# Substitutions in a minibinder against a HAD family acid phosphatase

The target is a bacterial HAD family acid phosphatase.

Target sequence: MHKAVIFDIDGTLADSRHRLQYIEQQPKQWDKFFSESLKDRYIPAVYNEYKKHKKAGNKIMILTGRPEVQRTITEEWLYKKDIRYDELYMCPNKLTNTPQHEVKEAVILSLILQYKLIAAYDDNELMKPIYNRLNIPFFLVQNNKIKE

Starting binder sequence: SISLPNLITIIVVIMIRFIKKLRKKGIPFTEGELLELIKIVLKETGSKDTKKIERVLRKNAKVYLAHL

Predicted structure:
């Protein structure tokens, strides 16, 4: 099986903190919060891991909690940052009320049937027990740094 | 229309939730058994027919349901 790595977007590849202001106040400006995602900076520590794996010939899987309705803007951001991926998995519109780590677990379980998953990067601590149970090396991203 | 990757994701979420219900009732279900069930469902559901997917899930989970 081909080797593959998993990257989250928000808080992992993309720094979304500049747009939190739009949802920290009332009324929440969700439209601006999402549209401003095109202005996200990439997180250098994670981008370097992406480049390392890409150069090594590993498959690049992007696994985000962003809903499918945001696919076009998400693909544009990835293109603008020169992030070339083999697959982009987003949250199905029917599952937006399902906890993101449960949706991601479902995708991961389907991926381990096809790929050797050698690394995963996410800022969500709830992913740690999922990756640990599946013996997938997990690297937690916090404050724009890789902790594990 | 629903893409194939999204359909697979929805199926697997349903399977995980079903297994969590079995575990809450004290019926053991290992990660290896889950992966095998997912493989069977993916093999038998080469179609996007949600009724067929539901029938495959119920058929393959029947032995575990008998303990409920």
């Amino acid at each position: 099986m081909h080797k593959a790595v998993i990257f989250d977007i928000d808080g992992t590849l993309a720094d979304s903190r500049h747009r939190l202001q739009y949802i920290e106040q009332q009324p929440k400006q969700w439209d601006k919060f999402f549209s401003e995602s095109l202005k996200d900076r990439y997180i250098p520590a994670v981008y370097n891991e992406y480049k390392k794996h890409k150069k090594a010939g590993n498959k690049i899987m992007i696994l985000t909690g962003r809903p499918e309705v945001q696919r076009t803007i998400t693909e544009e951001w990835l293109y603008k940052k020169d992030i070339r991926y083999d697959e982009l998995y987003m949250c199905p519109n029917k599952l937006t009320n399902t906890p993101q780590h449960e949706v991601k677990e479902a995708v991961i379980l389907s991926l381990i049937l096809q790929y050797k998953l050698i690394a995963a990067y996410d800022d969500n601590e709830l992913m740690k027990p999922i990756y640990n149970r599946l013996n997938i090396p997990f690297f937690l991203v916090q404050n724009n740094k890789i902790k594990e | 229309s629903i893409s194939l990757p999204n359909l697979i994701t929805i199926i697997v979420v349903i399977m995980i939730r079903f297994i969590k219900k079995l575990r809450k009732k004290g019926i053991p279900f290992t990660e290896g058994e889950l992966l095998e069930l997912i493989k069977i469902v993916l093999k038998e559901t080469g179609s996007k027919d949600t009724k067929k997917i539901e029938r495959v899930l119920r058929k393959n989970a029947k032995v575990y349901l008998a303990h409920l």

All structures and binding effects here are computational predictions, not laboratory measurements.

## Val13→Glu and Lys20→Met

Substituting Val13→Glu and Lys20→Met in the binder is predicted to weaken binding. In the starting design, these first-helix residues meet the target differently: Val13 lies against its Leu95, while Lys20 forms a salt bridge with its Glu102. The variant cannot be placed reliably. Adding charge beside a leucine or removing the salt bridge could be responsible. The starting design remains the template, the best design so far, on which each variant is built.

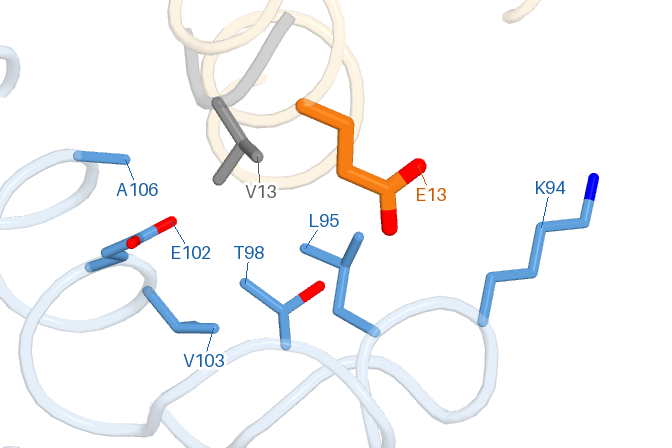
Val13→Glu overlaid on the template's pose, with the old side chain gray, the new one orange, and target residues, including Leu95 and Glu102, blue. The close-ups each come from a single predicted structure, whose polar contacts are dashed; the discussion ignores those that don't recur across predictions.

## Ile2→Trp and Lys20→Tyr

With Ile2→Trp and Lys20→Tyr, the binder is predicted to bind worse. Ile2 has no consistent target contact in the template, whereas Lys20 supplies a positive charge that tyrosine lacks. Losing the pairing with target Glu102 may matter, but the variant's position is uncertain and the bulky tryptophan could also contribute.

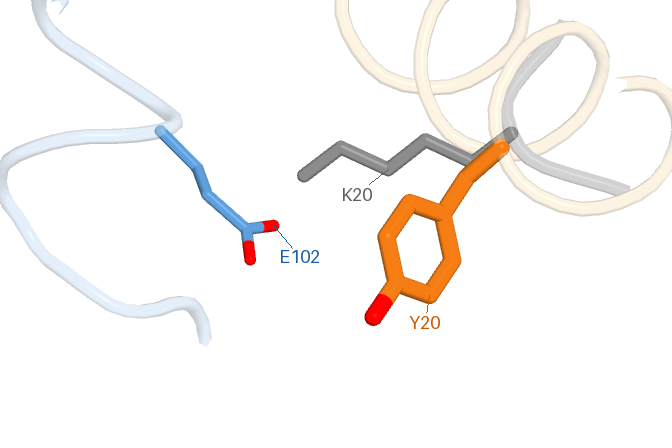
Lys20→Tyr overlaid on the template's pose, with target Glu102.

## Leu34→Phe and Leu42→Gln

The variant carrying Leu34→Phe and Leu42→Gln is expected to be a weaker binder. In the binder's second helix, Leu34 rests on target Leu109, while Leu42 makes no lasting target contact. No dependable binding arrangement emerges. Perhaps the ring fits poorly, or the polar glutamine disturbs the binder's own packing.

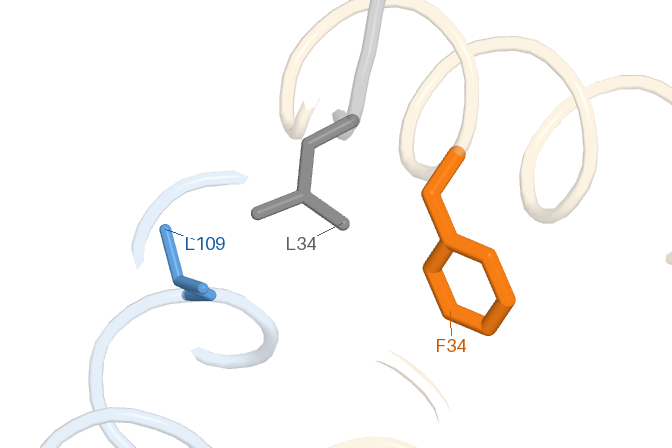
Leu34→Phe with target Leu109.

## Ile10→Glu and Val12→Ile

Together, Ile10→Glu and Val12→Ile are predicted to strengthen binding greatly. Binder position 12 keeps its contacts with target Ala106 and Leu109 and now reaches Ser110, so isoleucine's extra carbon may fill this helical surface better. Position 10 still touches target Leu95 but loses Pro92, and binder Lys48 comes near the similarly charged target Lys94. Neither substitution can be credited alone, and both enter the template.

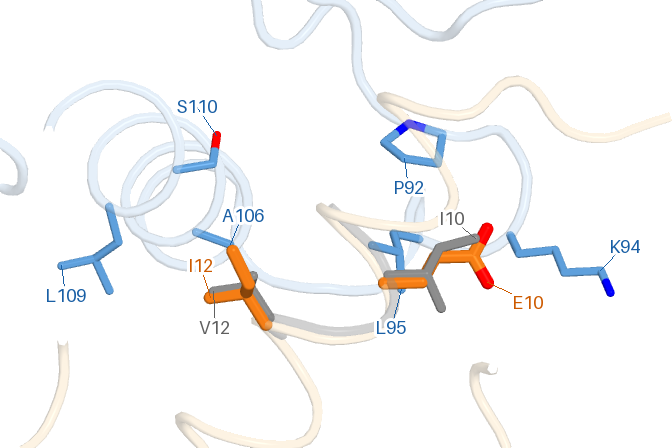
Val12→Ile and Ile10→Glu with target Pro92, Leu95, Ala106, Leu109 and Ser110.

## Glu10→Asp, Leu34→Ile and Leu35→Ile

Combining Glu10→Asp, Leu34→Ile and Leu35→Ile is predicted to weaken binding sharply. In the template, Glu10 touches target Leu95, Leu34 meets Leu109, and Leu35 covers Ile112 and Leu113. The variant finds no convincing placement. These substitutions preserve chemical class but alter shape: aspartate is shorter, and isoleucine branches nearer the backbone, either of which could spoil the fit.

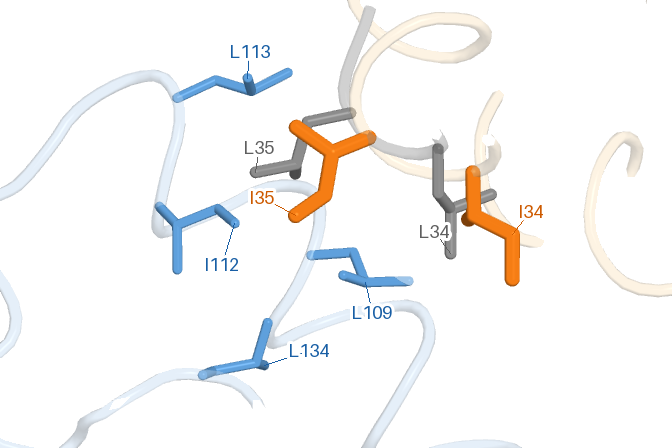
Leu35→Ile and Leu34→Ile with target Leu109, Ile112, Leu113 and Leu134.

## Asn6→Arg and Lys48→Glu

A much weaker binder is expected from Asn6→Arg and Lys48→Glu. Binder Asn6 hydrogen-bonds to target Glu68 and nestles against Pro92, while Lys48, in a binder loop, lies near target Lys94. Both new charges look complementary, yet the variant has no reliable orientation. Arginine may be too long for the site asparagine occupies.

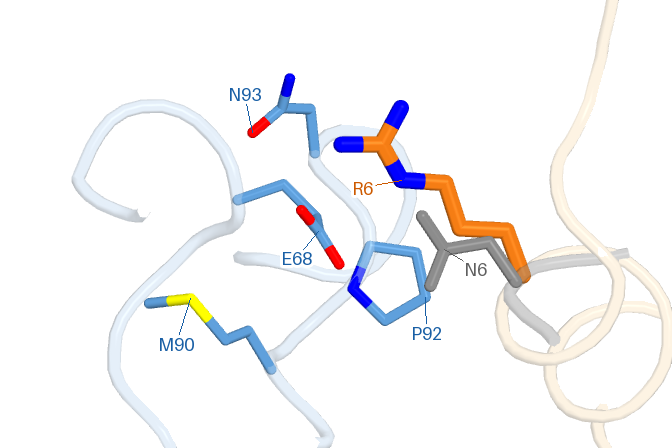
Asn6→Arg overlaid on the template's pose, with target Glu68, Met90, Pro92 and Asn93.

## Val13→Lys and Lys48→Ile

With Val13→Lys and Lys48→Ile, the design is predicted to bind far worse. Binder Val13 only grazes target Leu95, Glu102, Val103 and Ala106. Isoleucine removes the positive charge facing target Lys94, but the variant's placement is unresolved. As with the earlier glutamate, a longer, charged side chain may suit the largely nonpolar surroundings of position 13 poorly.

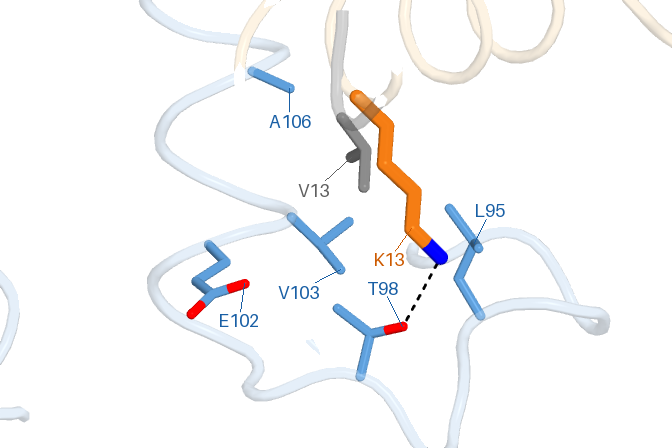
Val13→Lys with target Leu95, Glu102, Val103 and Ala106.

## Asn6→Asp and Ile12→Thr

Asn6→Asp with Ile12→Thr is predicted to weaken binding substantially. Aspartate still touches target Pro92 but replaces the hydrogen bond to Glu68 with a pairing of negative charges. The smaller, polar threonine keeps target Ala106 and loses Leu109 and Ser110.

The binder also shifts. Its Lys20 switches from target Glu102 to Glu105, its Thr9 leaves Val107, and its Glu31 loses a salt bridge to Arg133. New packing of binder Val63 against target Leu109 and Ile112 apparently does not compensate.

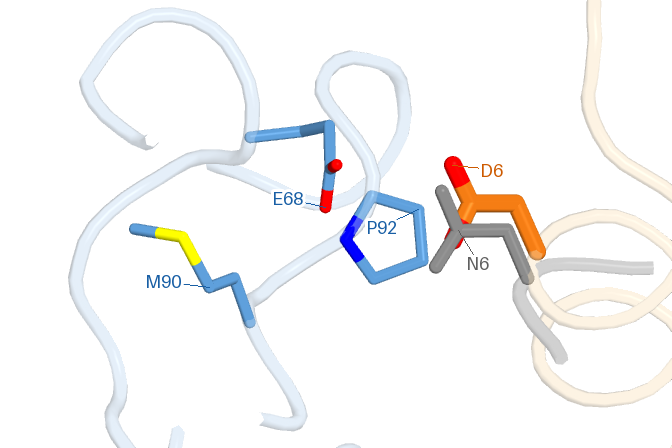
Asn6→Asp with target Glu68, Met90 and Pro92.

## Asn6→Gln, Val13→Lys and Arg17→Ser

The variant with Asn6→Gln, Val13→Lys and Arg17→Ser is expected to be a far weaker binder. Template Arg17 forms a salt bridge with target Glu102 and a hydrogen bond with Thr98, both probably beyond serine's reach. Glutamine lengthens the amide facing target Glu68, and lysine again adds charge at binder position 13. Without a trustworthy arrangement, these effects cannot be separated.

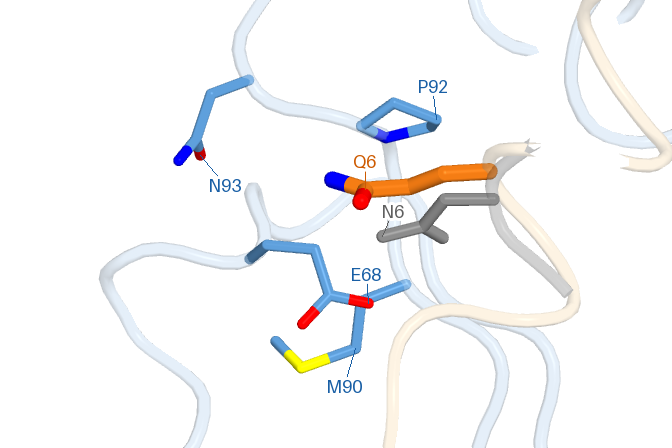
Asn6→Gln with target Glu68, Met90, Pro92 and Asn93.

## Glu10→Gln, Ile12→Trp and Lys20→Arg

Introducing Glu10→Gln, Ile12→Trp and Lys20→Arg is predicted to weaken binding severely. Glutamine preserves the length of the side chain touching target Leu95, and arginine preserves the charge facing Glu102. Tryptophan is the most drastic change and may crowd target Ala106, Leu109 and Ser110, where isoleucine fits. This remains an inference, since the variant cannot be positioned with confidence.

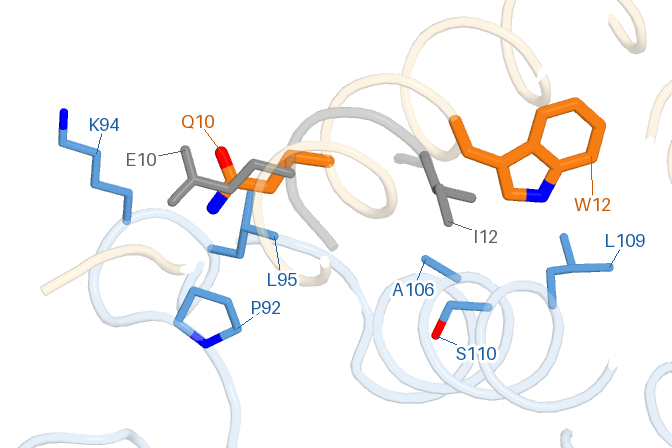
Ile12→Trp and Glu10→Gln overlaid on the template's pose, with target Leu95, Ala106, Leu109 and Ser110.

## Glu10→Tyr and Lys48→Gly

Glu10→Tyr and Lys48→Gly are predicted to leave binding essentially unchanged. Tyrosine retains target Leu95 and adds packing against Lys94, while glycine removes the neighboring positive charge and makes no regular target contact. These apparently helpful changes may matter little or be offset by other costs. The template keeps Glu10 and Lys48.

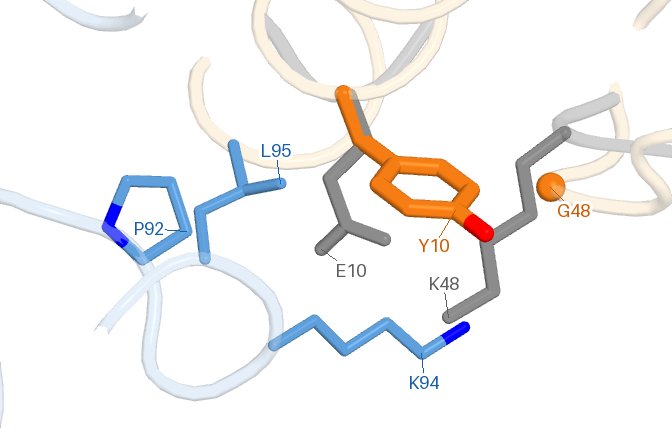
Glu10→Tyr and Lys48→Gly with target Pro92, Lys94 and Leu95.

## Glu10→Ile, Glu33→Ala and Leu35→Arg

With Glu10→Ile, Glu33→Ala and Leu35→Arg, the design is predicted to bind far better. The restored isoleucine spans target Pro92, Lys94 and Leu95, plausibly suiting the nonpolar parts of this loop. Binder position 33 has no persistent contact before or after, and position 35 gives up target Ile112 and Leu113.

The binder's third helix now engages: Val63 meets target Leu113, Tyr64 meets Leu109, and His67 meets Arg133. Meanwhile, binder Ile12 loses target Ser110, and the salt bridges from binder Lys20 and Glu31 disappear. The new packing may outweigh those losses, although no single substitution is isolated. All three pass into the template.

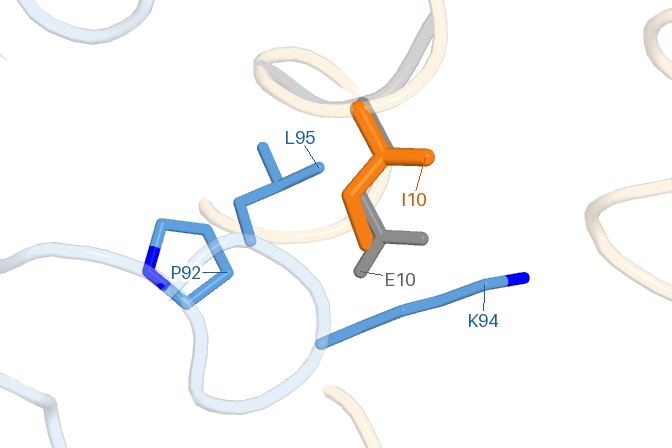
Glu10→Ile with target Pro92, Lys94 and Leu95.

## Asn6→Ser and Val63→Pro

The pair Asn6→Ser and Val63→Pro is expected to give a much weaker binder. Serine preserves both the hydrogen bond to target Glu68 and the Pro92 contact. Proline, however, loses target Leu113, and binder His67 leaves target Arg133 and Leu134, although binder Lys59 picks up Leu113. Because proline lacks the backbone hydrogen that a helix uses for bonding, distortion of the third helix is the likelier explanation.

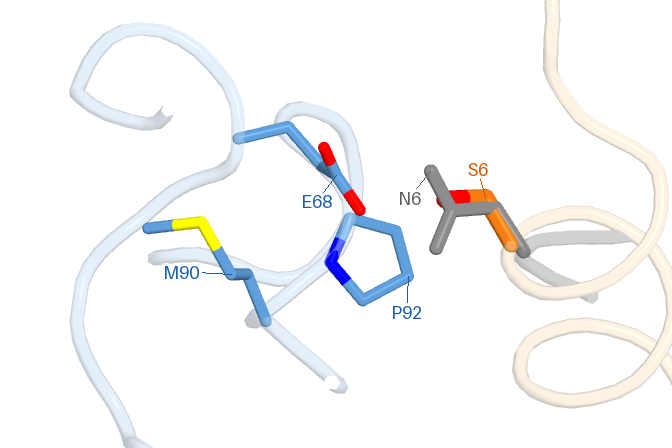
Asn6→Ser with target Glu68, Met90 and Pro92.

## Ile12→Pro and Ile16→Thr

Ile12→Pro and Ile16→Thr are predicted to weaken binding greatly. Binder Ile12 sits on target Ala106, and Ile16, one helical turn later, lies against Glu105 and Leu109. No credible placement is found for the variant. Proline may kink the first helix, while threonine offers less nonpolar surface.

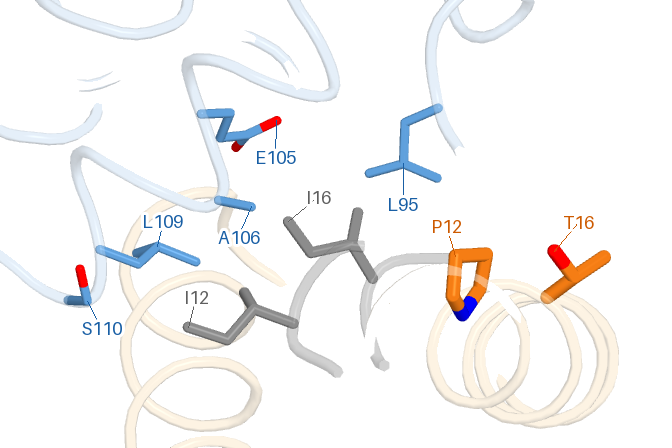
Ile12→Pro and Ile16→Thr overlaid on the template's pose, with target Glu105, Ala106 and Leu109.

## Pro5→Arg and Asn60→Tyr

The variant carrying Pro5→Arg and Asn60→Tyr is predicted to bind better. Template Pro5 has no sustained target contact, whereas arginine forms a salt bridge with target Glu87 and lies against Tyr89, despite approaching the positive Arg71. In the binder's third helix, Asn60 only brushes target Leu109, Ser110 and Leu113, while the larger tyrosine settles onto Leu109 and Ser110.

Binder Ile2, Ile12 and Lys59 also gain contact with target Arg71, Ser110 and Leu113, respectively, while binder His67 loses Arg133. Either substitution could drive the improvement, and both join the template.

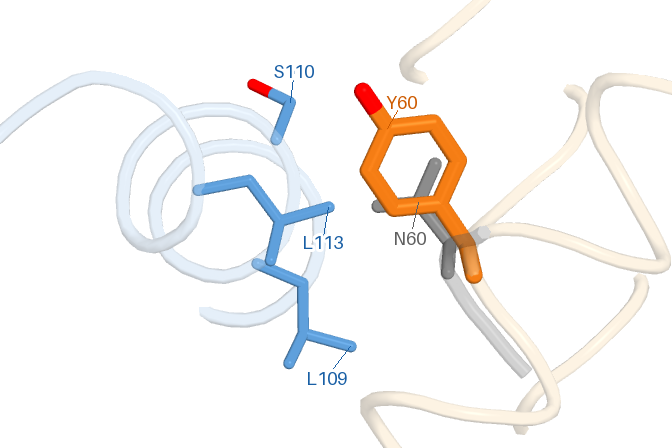
Asn60→Tyr with target Leu109, Ser110 and Leu113.

## Lys20→Arg and Lys59→Arg

Lys20→Arg and Lys59→Arg are predicted to make little difference to binding. Binder position 20 goes from a faint contact with target Glu105 to no consistent contact, and position 59 stays against target Leu113. Both substitutions keep a long, positive side chain, which may explain the similar outcome. The template retains its lysines.

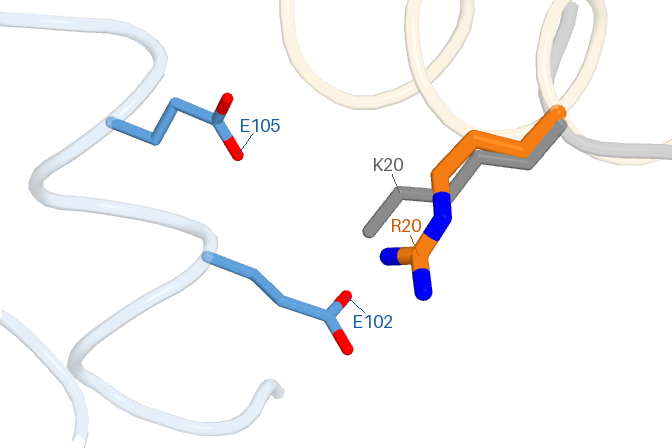
Lys20→Arg with target Glu102 and Glu105.

## The final design

The best design overall carries Pro5→Arg, Val12→Ile, Glu33→Ala, Leu35→Arg and Asn60→Tyr, with position 10 back at isoleucine. It is predicted to bind far better than the starting design, and its interface is modelled with confidence.

Final binder sequence: SISLRNLITIIIVIMIRFIKKLRKKGIPFTEGALRELIKIVLKETGSKDTKKIERVLRKYAKVYLAHL

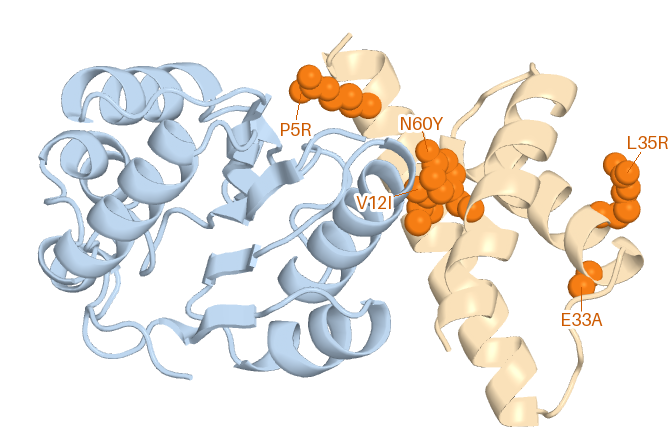
The whole final complex, with the target pale blue, the binder pale orange, and side chains that differ from the start as orange spheres.

## What this target wants from a binder

The predictions favor nonpolar packing along the target helix bearing Ala106, Leu109, Ile112 and Leu113. The binder's first helix supplies medium-sized Ile12 and Ile16, while its third supplies aromatic Tyr60 and Tyr64, alongside Val63 and Lys59. Against the target loop from Pro92 to Leu95, compact binder side chains are favored: Thr9, Ile10 and Val13, although position 10 can also accommodate glutamate or tyrosine.

Around this core, the predictions favor a small, neutral, polar residue at binder position 6 beside target Glu68, and arginines at positions 5 and 17 to pair with target Glu87 and Glu102. Binder Lys20's original salt bridge appears dispensable once the third helix engages.

They disfavor proline within the contacting helices, tryptophan or threonine at binder position 12, charge at position 13, and long or acidic side chains at position 6. Each was tried alongside other substitutions, so these cautions are inferences from combined changes.